# Nanobody substitutions against holo-[acyl-carrier-protein] synthase

The target was holo-[acyl-carrier-protein] synthase, the enzyme that attaches the phosphopantetheine arm to acyl carrier protein. The binder was a nanobody, and both chains are numbered sequentially as shown.

Target sequence: MKVIGIGIDVVEVDRIKSSVEEFSERFLNRVFTKSEQEYCHKQKMPELHLAARFAAKEAVAKAFGTGIGTELGWLDMEILRKESGEPEVQLRGDAKEYARQRRVKQIMVSLTHAKQYAAANAVILGT

The site combines three features. Arginines R15, R26 and R30 and lysine K62 give it positive charge. F23, F27, V31, F54 and W74 form a greasy, largely aromatic patch, and D9 and E58 add negative charge nearby.

Starting nanobody sequence: QVQLVESGGGLVQAGGSLRLSCAASRRTSSFYSMAWFRQAPGKEREFVAKIVWKDDTTTYGDSVKGRFTISRDNAEYLVYLQMDSLKPEDTAVYYCAASERDSLSNEEFIFPYWGQGTQVTVSS

This is the structural model for those sequences.
């Protein structure tokens, strides 16, 4: 088991807030699954949680060393929470097959946010 | 404060060429990437081309691959879009955009800095 890649991303919460205000459903539905949107909108400040998930998806893409698009789409990544409260990445569709072809065994993520910023990192482990 | 100004737009016949320029108020190497987008009437803004400063990696939208070329000048204040084999479908307002963020996405919401746009009209 070895590290295939590491990624990190930081995003200004105001950039996410502006994207929601300017693009509304077009931005939300392009980047976030329905489940992610429902979770984030139940929080006191949804923008913080949306920004953290945005950063997480960027960090995963950076860890793969690929763009967000055909092989690894925004909606092919879903950020979930375990019962423990820890974040987890679930890959779907073409991204799941892409990860298998890259011999990925585990994707680990960590997310955080403050008032102005959200950040995430990702570590990809495999053979 | 970042300012981006597009120029070089105009009217051209199908099959023709145009070169767009984007002048930046600071060195282009101060950004991670710069891009061109376009918007036809009644359409959403569409990604055209991107250049990453660090390694000159270029990316193109499917509809313009092989016809358009993004580049930058040696003085590092201009980004160009060379448009060849123009079609009426290329008619749009063309926007220059820039970002300091190292993002692998070509979505318009990645870019916080935008020019006011320059009109390109391709007639048959």
């Amino acid at each position: 088991m070895k590290v295939i890649g590491i990624g990190i991303d930081v995003v200004e919460v105001d950039r996410i807030k502006s994207s929601v205000e300017e693009f509304s459903e077009r931005f939300l539905n392009r980047v976030f699954t329905k489940s992610e949107q429902e979770y984030c909108h139940k929080q006191k400040m949804p923008e913080l949680h949306l920004a953290a998930r945005f950063a997480a998806k960027e960090a995963v893409a950076k860890a793969f060393g690929t763009g967000i698009g055909t092989e690894l789409g925004w909606l092919d990544m879903e950020i979930l929470r375990k019962e423990s409260g820890e974040p987890e990445v679930q890959l779907r569709g073409d991204a799941k097959e892409y990860a298998r072809q890259r011999r990925v065994k585990q994707i680990m993520v960590s997310l955080t946010h403050a008032k102005q910023y959200a950040a995430a990192n990702a570590v990809i482990l495999g053979t | 404060q970042v300012q981006l100004v597009e120029s070089g737009g105009g009217l051209v016949q199908a099959g023709g060429s145009l070169r767009l320029s984007c002048a930046a108020s600071r060195r282009t190497s101060s950004f991670y990437s710069m891009a061109w987008f376009r918007q036809a009437p009644g359409k959403e803004r569409e990604f055209v081309a991107k250049i990453v400063w660090k390694d000159d990696t270029t990316t193109y939208g499917d509809s313009v691959k092989g016809r358009f070329t993004i580049s930058r000048d040696n003085a590092e204040y201009l980004v160009y879009l060379q448009m060849d084999s123009l079609k009426p479908e290329d008619t749009a307002v063309y926007y220059c955009a820039a970002s300091e963020r190292d993002s692998l996405s070509n979505e318009e919401f990645i870019f916080p800095y935008w020019g006011q746009g320059t009109q390109v009209t391709v007639s048959s």

In the starting model, the nanobody engaged this site almost entirely through CDR3, with framework residue E44 also pairing with R26 and R30. Every substitution below lies in CDR3. Structures and effects alike were computed, not measured: each effect came from comparing how a structure prediction model scored the interfaces. Whether any of these designs binds in reality is unknown.

## 1. D102Q + S103H + E107L

For the variant D102Q + S103H + E107L, predicted binding was much weaker than for the working design, which was kept. D102 had paired with target K62, S103 had hydrogen-bonded to E58, and E107 had formed a salt bridge with R30. The variant's pose was too uncertain to read new contacts. Losing two acids that faced basic residues probably hurt, though the three effects cannot be separated.

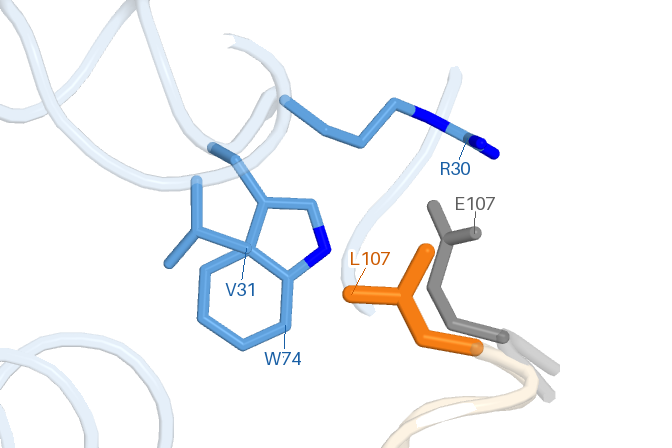
Close-up of E107L near target residues R30, V31 and W74, with the old side chain gray, the new one orange and the target blue. Throughout, dashed lines are the polar contacts of just the one model drawn; the discussion ignores those that don't recur across predictions.

## 2. S105A + E107S

S105A + E107S also gave much weaker predicted binding, and the working design stood. S105 had rested against target W74, while E107 had paired with R30. No reliable new contacts could be read. Serine is polar but uncharged, so it could not replace the salt bridge to R30, a likely part of the loss.

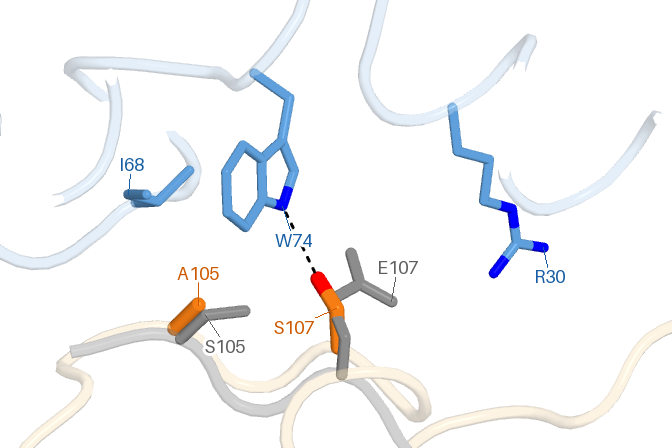
Close-up of E107S and S105A with target residues R30, I68 and W74.

## 3. L104Y + S105I + E108A

Combining L104Y, S105I and E108A left predicted binding much weaker, so none was carried forward. L104 had sat against target A61, K62 and G67, S105 against W74, and E108 had contacted F23 while pairing with R26. The new pose was not dependable. Alanine carries no charge to offer R26, which may have contributed, but no single substitution can be blamed.

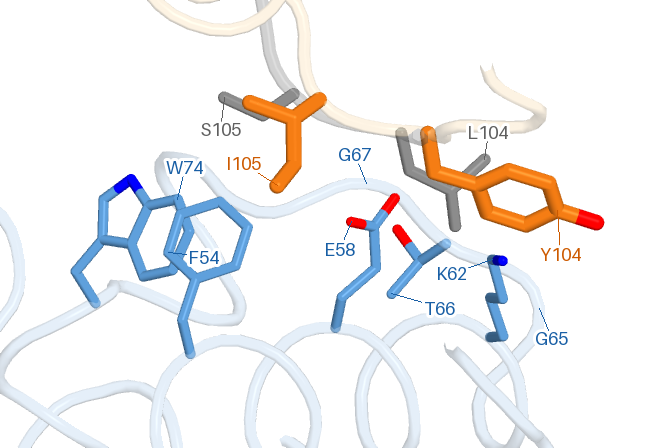
Close-up of L104Y and S105I with target residues F54, E58, K62, G65, T66, G67 and W74.

## 4. E107A + P112K

With E107A + P112K, predicted binding was weaker, and the working design was retained. E107 had formed the salt bridge with target R30, and P112 had contacted R15. The variant's contacts could not be trusted. Alanine removes the charge facing R30, and lysine brings a positive charge towards R15; either could have cost something.

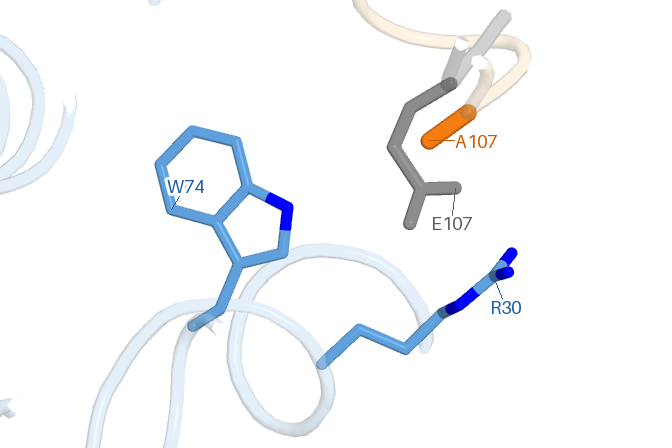
Close-up of E107A with target residues R30 and W74.

## 5. L104N + F109V

L104N + F109V produced much weaker predicted binding and was not adopted. F109 had filled the greasy patch, touching target F23, F27, V31, F54 and W74, with its backbone hydrogen-bonded to R15. L104 had contacted A61, K62 and G67. The variant had no trustworthy pose. Valine is smaller than phenylalanine and not aromatic, so it probably filled the patch less well, though L104N may share the blame.

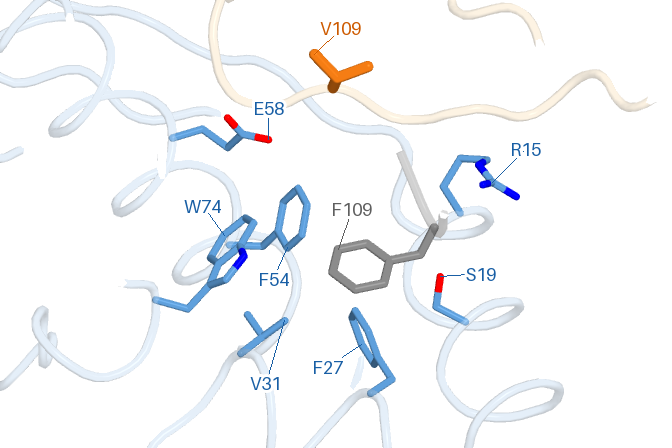
Close-up of F109V, with the variant laid onto the earlier design's pose, and target residues R15, S19, F27, V31, F54, E58 and W74.

## 6. R101W + S105W + F109Y

Predicted binding was much weaker for R101W + S105W + F109Y, and the working design was unchanged. R101 had formed salt bridges with target D9 and E58 and hydrogen-bonded to the backbone of V10. S105 had touched W74, and F109 had occupied the aromatic patch. New contacts were unreadable. Tryptophan cannot replace arginine's charge beside D9 and E58, a plausible but unisolated cause.

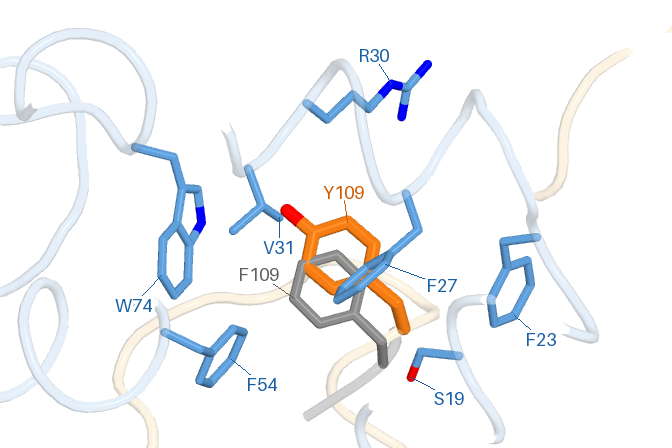
Close-up of F109Y with target residues S19, F23, F27, R30, V31, F54 and W74.

## 7. L104W + P112D

L104W + P112D left predicted binding about the same, so the working design was kept. W104 exchanged L104's contacts with target A61, K62 and G67 for contacts with K62, G65, T66 and G67, and its backbone hydrogen-bonded to E58 and I68. D112 paired with R15, where P112 had only touched it. However, R101 now lay near R15, placing like charges together. That repulsion may have offset the gains.

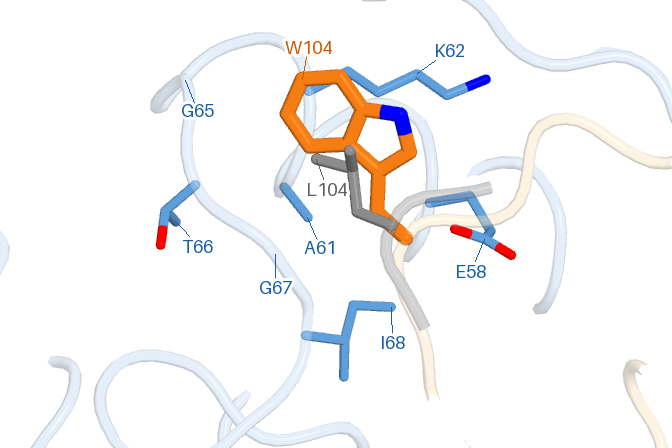
Close-up of L104W with target residues E58, A61, K62, G65, T66, G67 and I68.

## 8. S99D + S105W

S99D + S105W made predicted binding stronger, and both substitutions entered the working design. S105 had reached only target W74; W105 contacted E58, A61, G73, W74 and M77 and hydrogen-bonded to E58. S99 had made no steady contact, and D99 only grazed R15. F109 also gained contact with R30 and I110 with W74, while L104 lost G67. The much larger aromatic side chain at 105 is the likelier source of the gain, though the pair was not separated.

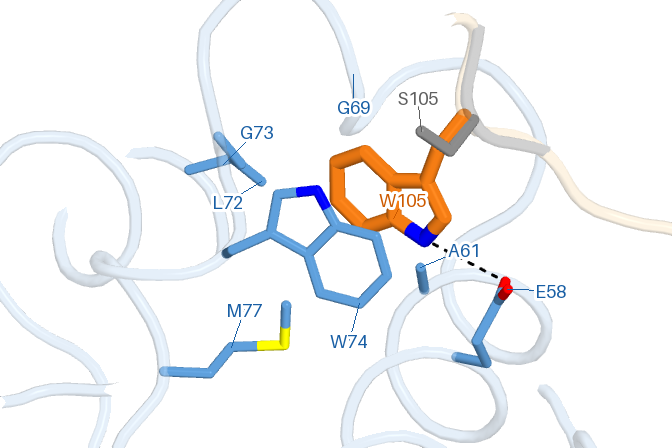
Close-up of S105W with target residues E58, A61, G69, L72, G73, W74 and M77.

## 9. F109I + I110W

F109I + I110W gave much weaker predicted binding and was set aside. In the updated working design, F109 touched target F23, F27, R30, V31 and W74, while I110 contacted W74 and its backbone hydrogen-bonded to R15. The variant's pose was too uncertain to interpret. Isoleucine lacks the aromatic ring that had met this patch, which may explain part of the loss.

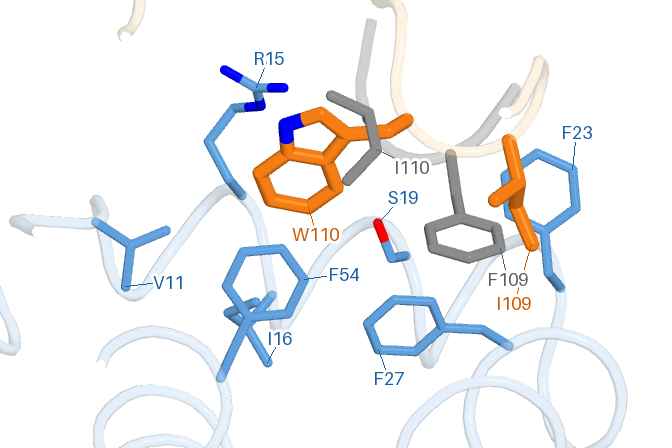
Close-up of F109I and I110W with target residues V11, R15, I16, S19, F23, F27 and F54.

## 10. F109L + F111W

Much weaker predicted binding followed from F109L + F111W, and the working design stayed in place. F109 had held the same aromatic patch, whereas F111 had made only marginal contact with target R15. No replacement contacts were dependable. Leucine is greasy but not aromatic, so greasiness alone may not suffice at 109, although F111W could also have contributed.

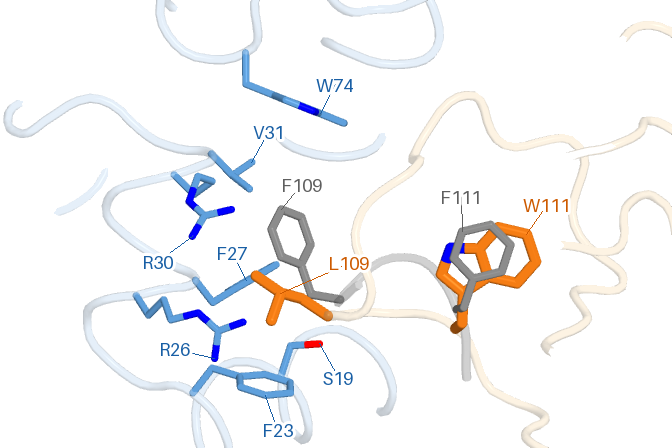
Close-up of F109L and F111W with target residues S19, F23, R26, F27, R30, V31 and W74.

## 11. R101Y + W105A

For R101Y + W105A, predicted binding was weaker, and neither substitution was kept. A105 touched only target W74, giving up W105's contacts with E58, A61, G73 and M77. Y101 lost R101's salt bridges with D9 and E58, but hydrogen-bonded to E12 and contacted R15. L104 gained backbone hydrogen bonds to E58 and I68, while I110 lost W74 and P112 lost R15. The small alanine probably cost contact area, but R101Y was not tested alone.

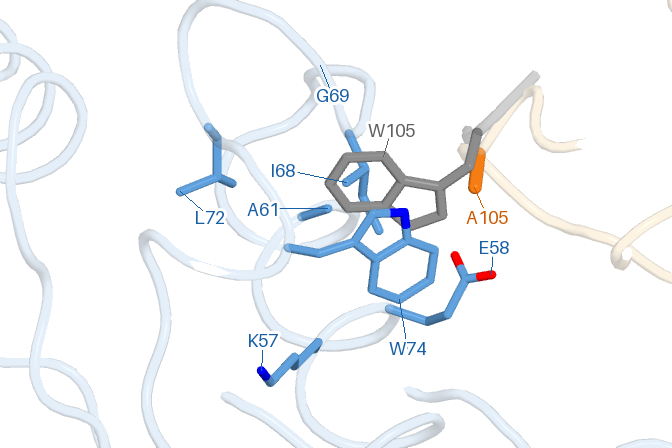
Close-up of W105A with target residues K57, E58, A61, I68, G69, L72 and W74.

## 12. E108P + F109S + F111E

E108P + F109S + F111E brought much weaker predicted binding, leaving the working design as it was. E108 had paired with target R26 and touched F23, F109 had occupied the aromatic patch, and F111 had barely met R15. The new pose could not be relied on. Small, polar serine is a poor match for the greasy patch, and proline cannot pair with R26; their separate costs are unknown.

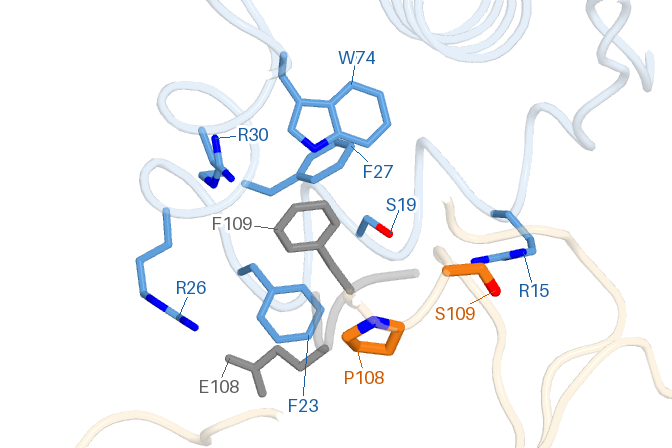
Close-up of F109S and E108P, with the variant laid onto the earlier design's pose, and target residues R15, S19, F23, R26, F27, R30 and W74.

## 13. W105K + P112D

W105K + P112D resulted in much weaker predicted binding and was dropped. W105 had covered target E58, A61, G73, W74 and M77, and P112 had touched R15. No firm new contacts emerged. P112D had appeared earlier in a variant of unchanged predicted binding, so suspicion falls on replacing the broad aromatic ring with lysine, though the backgrounds differed.

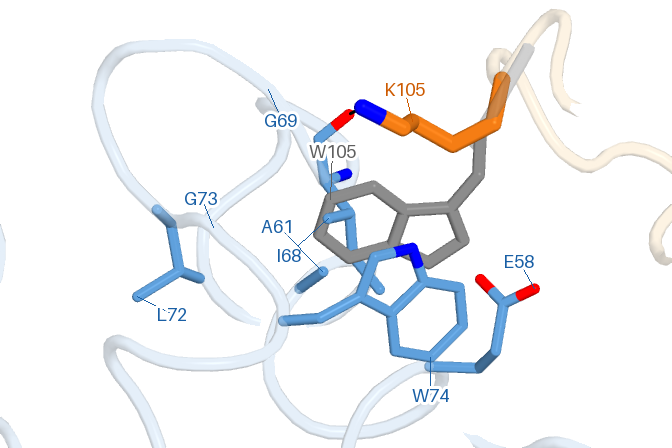
Close-up of W105K with target residues E58, A61, I68, G69, L72, G73 and W74.

## 14. L104A + E107D

With L104A + E107D, predicted binding was stronger, and both substitutions were carried forward. D107 kept the salt bridge with target R30 and added a hydrogen bond to W74. A104 gave up L104's contacts with A61 and K62, but its backbone hydrogen-bonded to E58. W105 lost its hydrogen bond to E58, and I110 lost W74. Retaining an acid opposite R30 fits the gain, but the contacts do not show how much each substitution contributed.

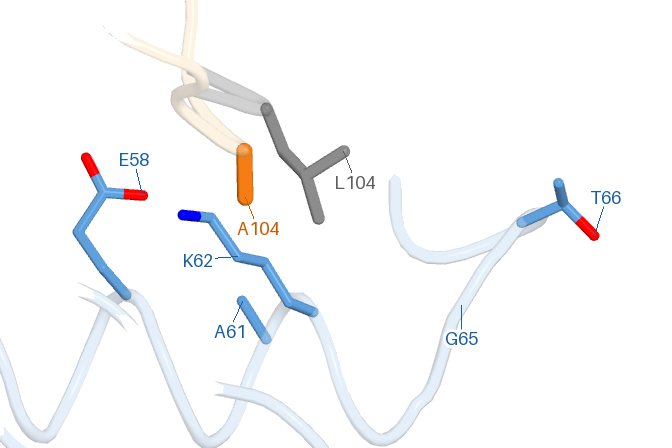
Close-up of L104A with target residues E58, A61, K62, G65 and T66.

## 15. R101Y + E108D + P112K

R101Y + E108D + P112K again made predicted binding stronger, and all three joined the working design. Y101 replaced R101's salt bridges with hydrogen bonds to target D9 and E58, and also contacted V11, R15 and F54. D108 kept the salt bridge with R26 but lost contact with F23. K112 paired with E12, despite lying near like-charged R15. W105 gained a hydrogen bond to the backbone of L72, and N106 met I68. Tyrosine's ability to combine ring contacts with hydrogen bonding may have helped, but the three effects remain unseparated.

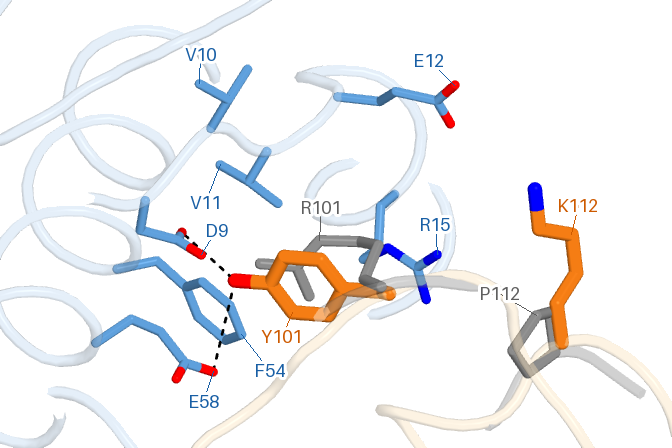
Close-up of R101Y and P112K with target residues D9, V10, V11, E12, R15, F54 and E58.

## Final design

This last variant was the best overall, with much stronger predicted binding than the starting nanobody. It carried S99D, R101Y, L104A, S105W, E107D, E108D and P112K, and its modelled interface was confident.

Final nanobody sequence: QVQLVESGGGLVQAGGSLRLSCAASRRTSSFYSMAWFRQAPGKEREFVAKIVWKDDTTTYGDSVKGRFTISRDNAEYLVYLQMDSLKPEDTAVYYCAADEYDSAWNDDFIFKYWGQGTQVTVSS

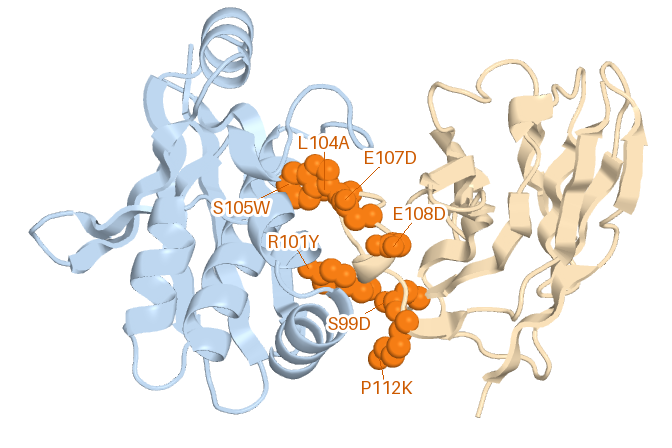
The whole final complex, with the target pale blue, the binder pale orange and the side chains that differ from the start shown as orange spheres.

## What this target wants from a binder

The predictions favor phenylalanine at 109, against target F23, F27, R30, V31 and W74. Valine, tyrosine, isoleucine, leucine and serine all appeared there in much weaker variants, always alongside other substitutions.

They favor an acid at 107 to pair with R30 and another at 108 to pair with R26. Aspartate served at both positions in improved variants, whereas every uncharged replacement appeared in a weaker one.

At 105, a broad aromatic side chain suits the surface around E58, A61, G73 and W74. Tryptophan did fail once, in company with R101W and F109Y, so it cannot rescue every combination. Alanine and lysine are best avoided there.

Position 101 can use arginine's charge or tyrosine's ring and hydroxyl beside D9 and E58; tryptophan looks risky. Position 104 tolerates alanine, so a large side chain is not essential. At 112, lysine can pair with E12, but its results depended on the accompanying substitutions. D102 and S103 are sensibly retained, since their only replacements came in one much weaker variant.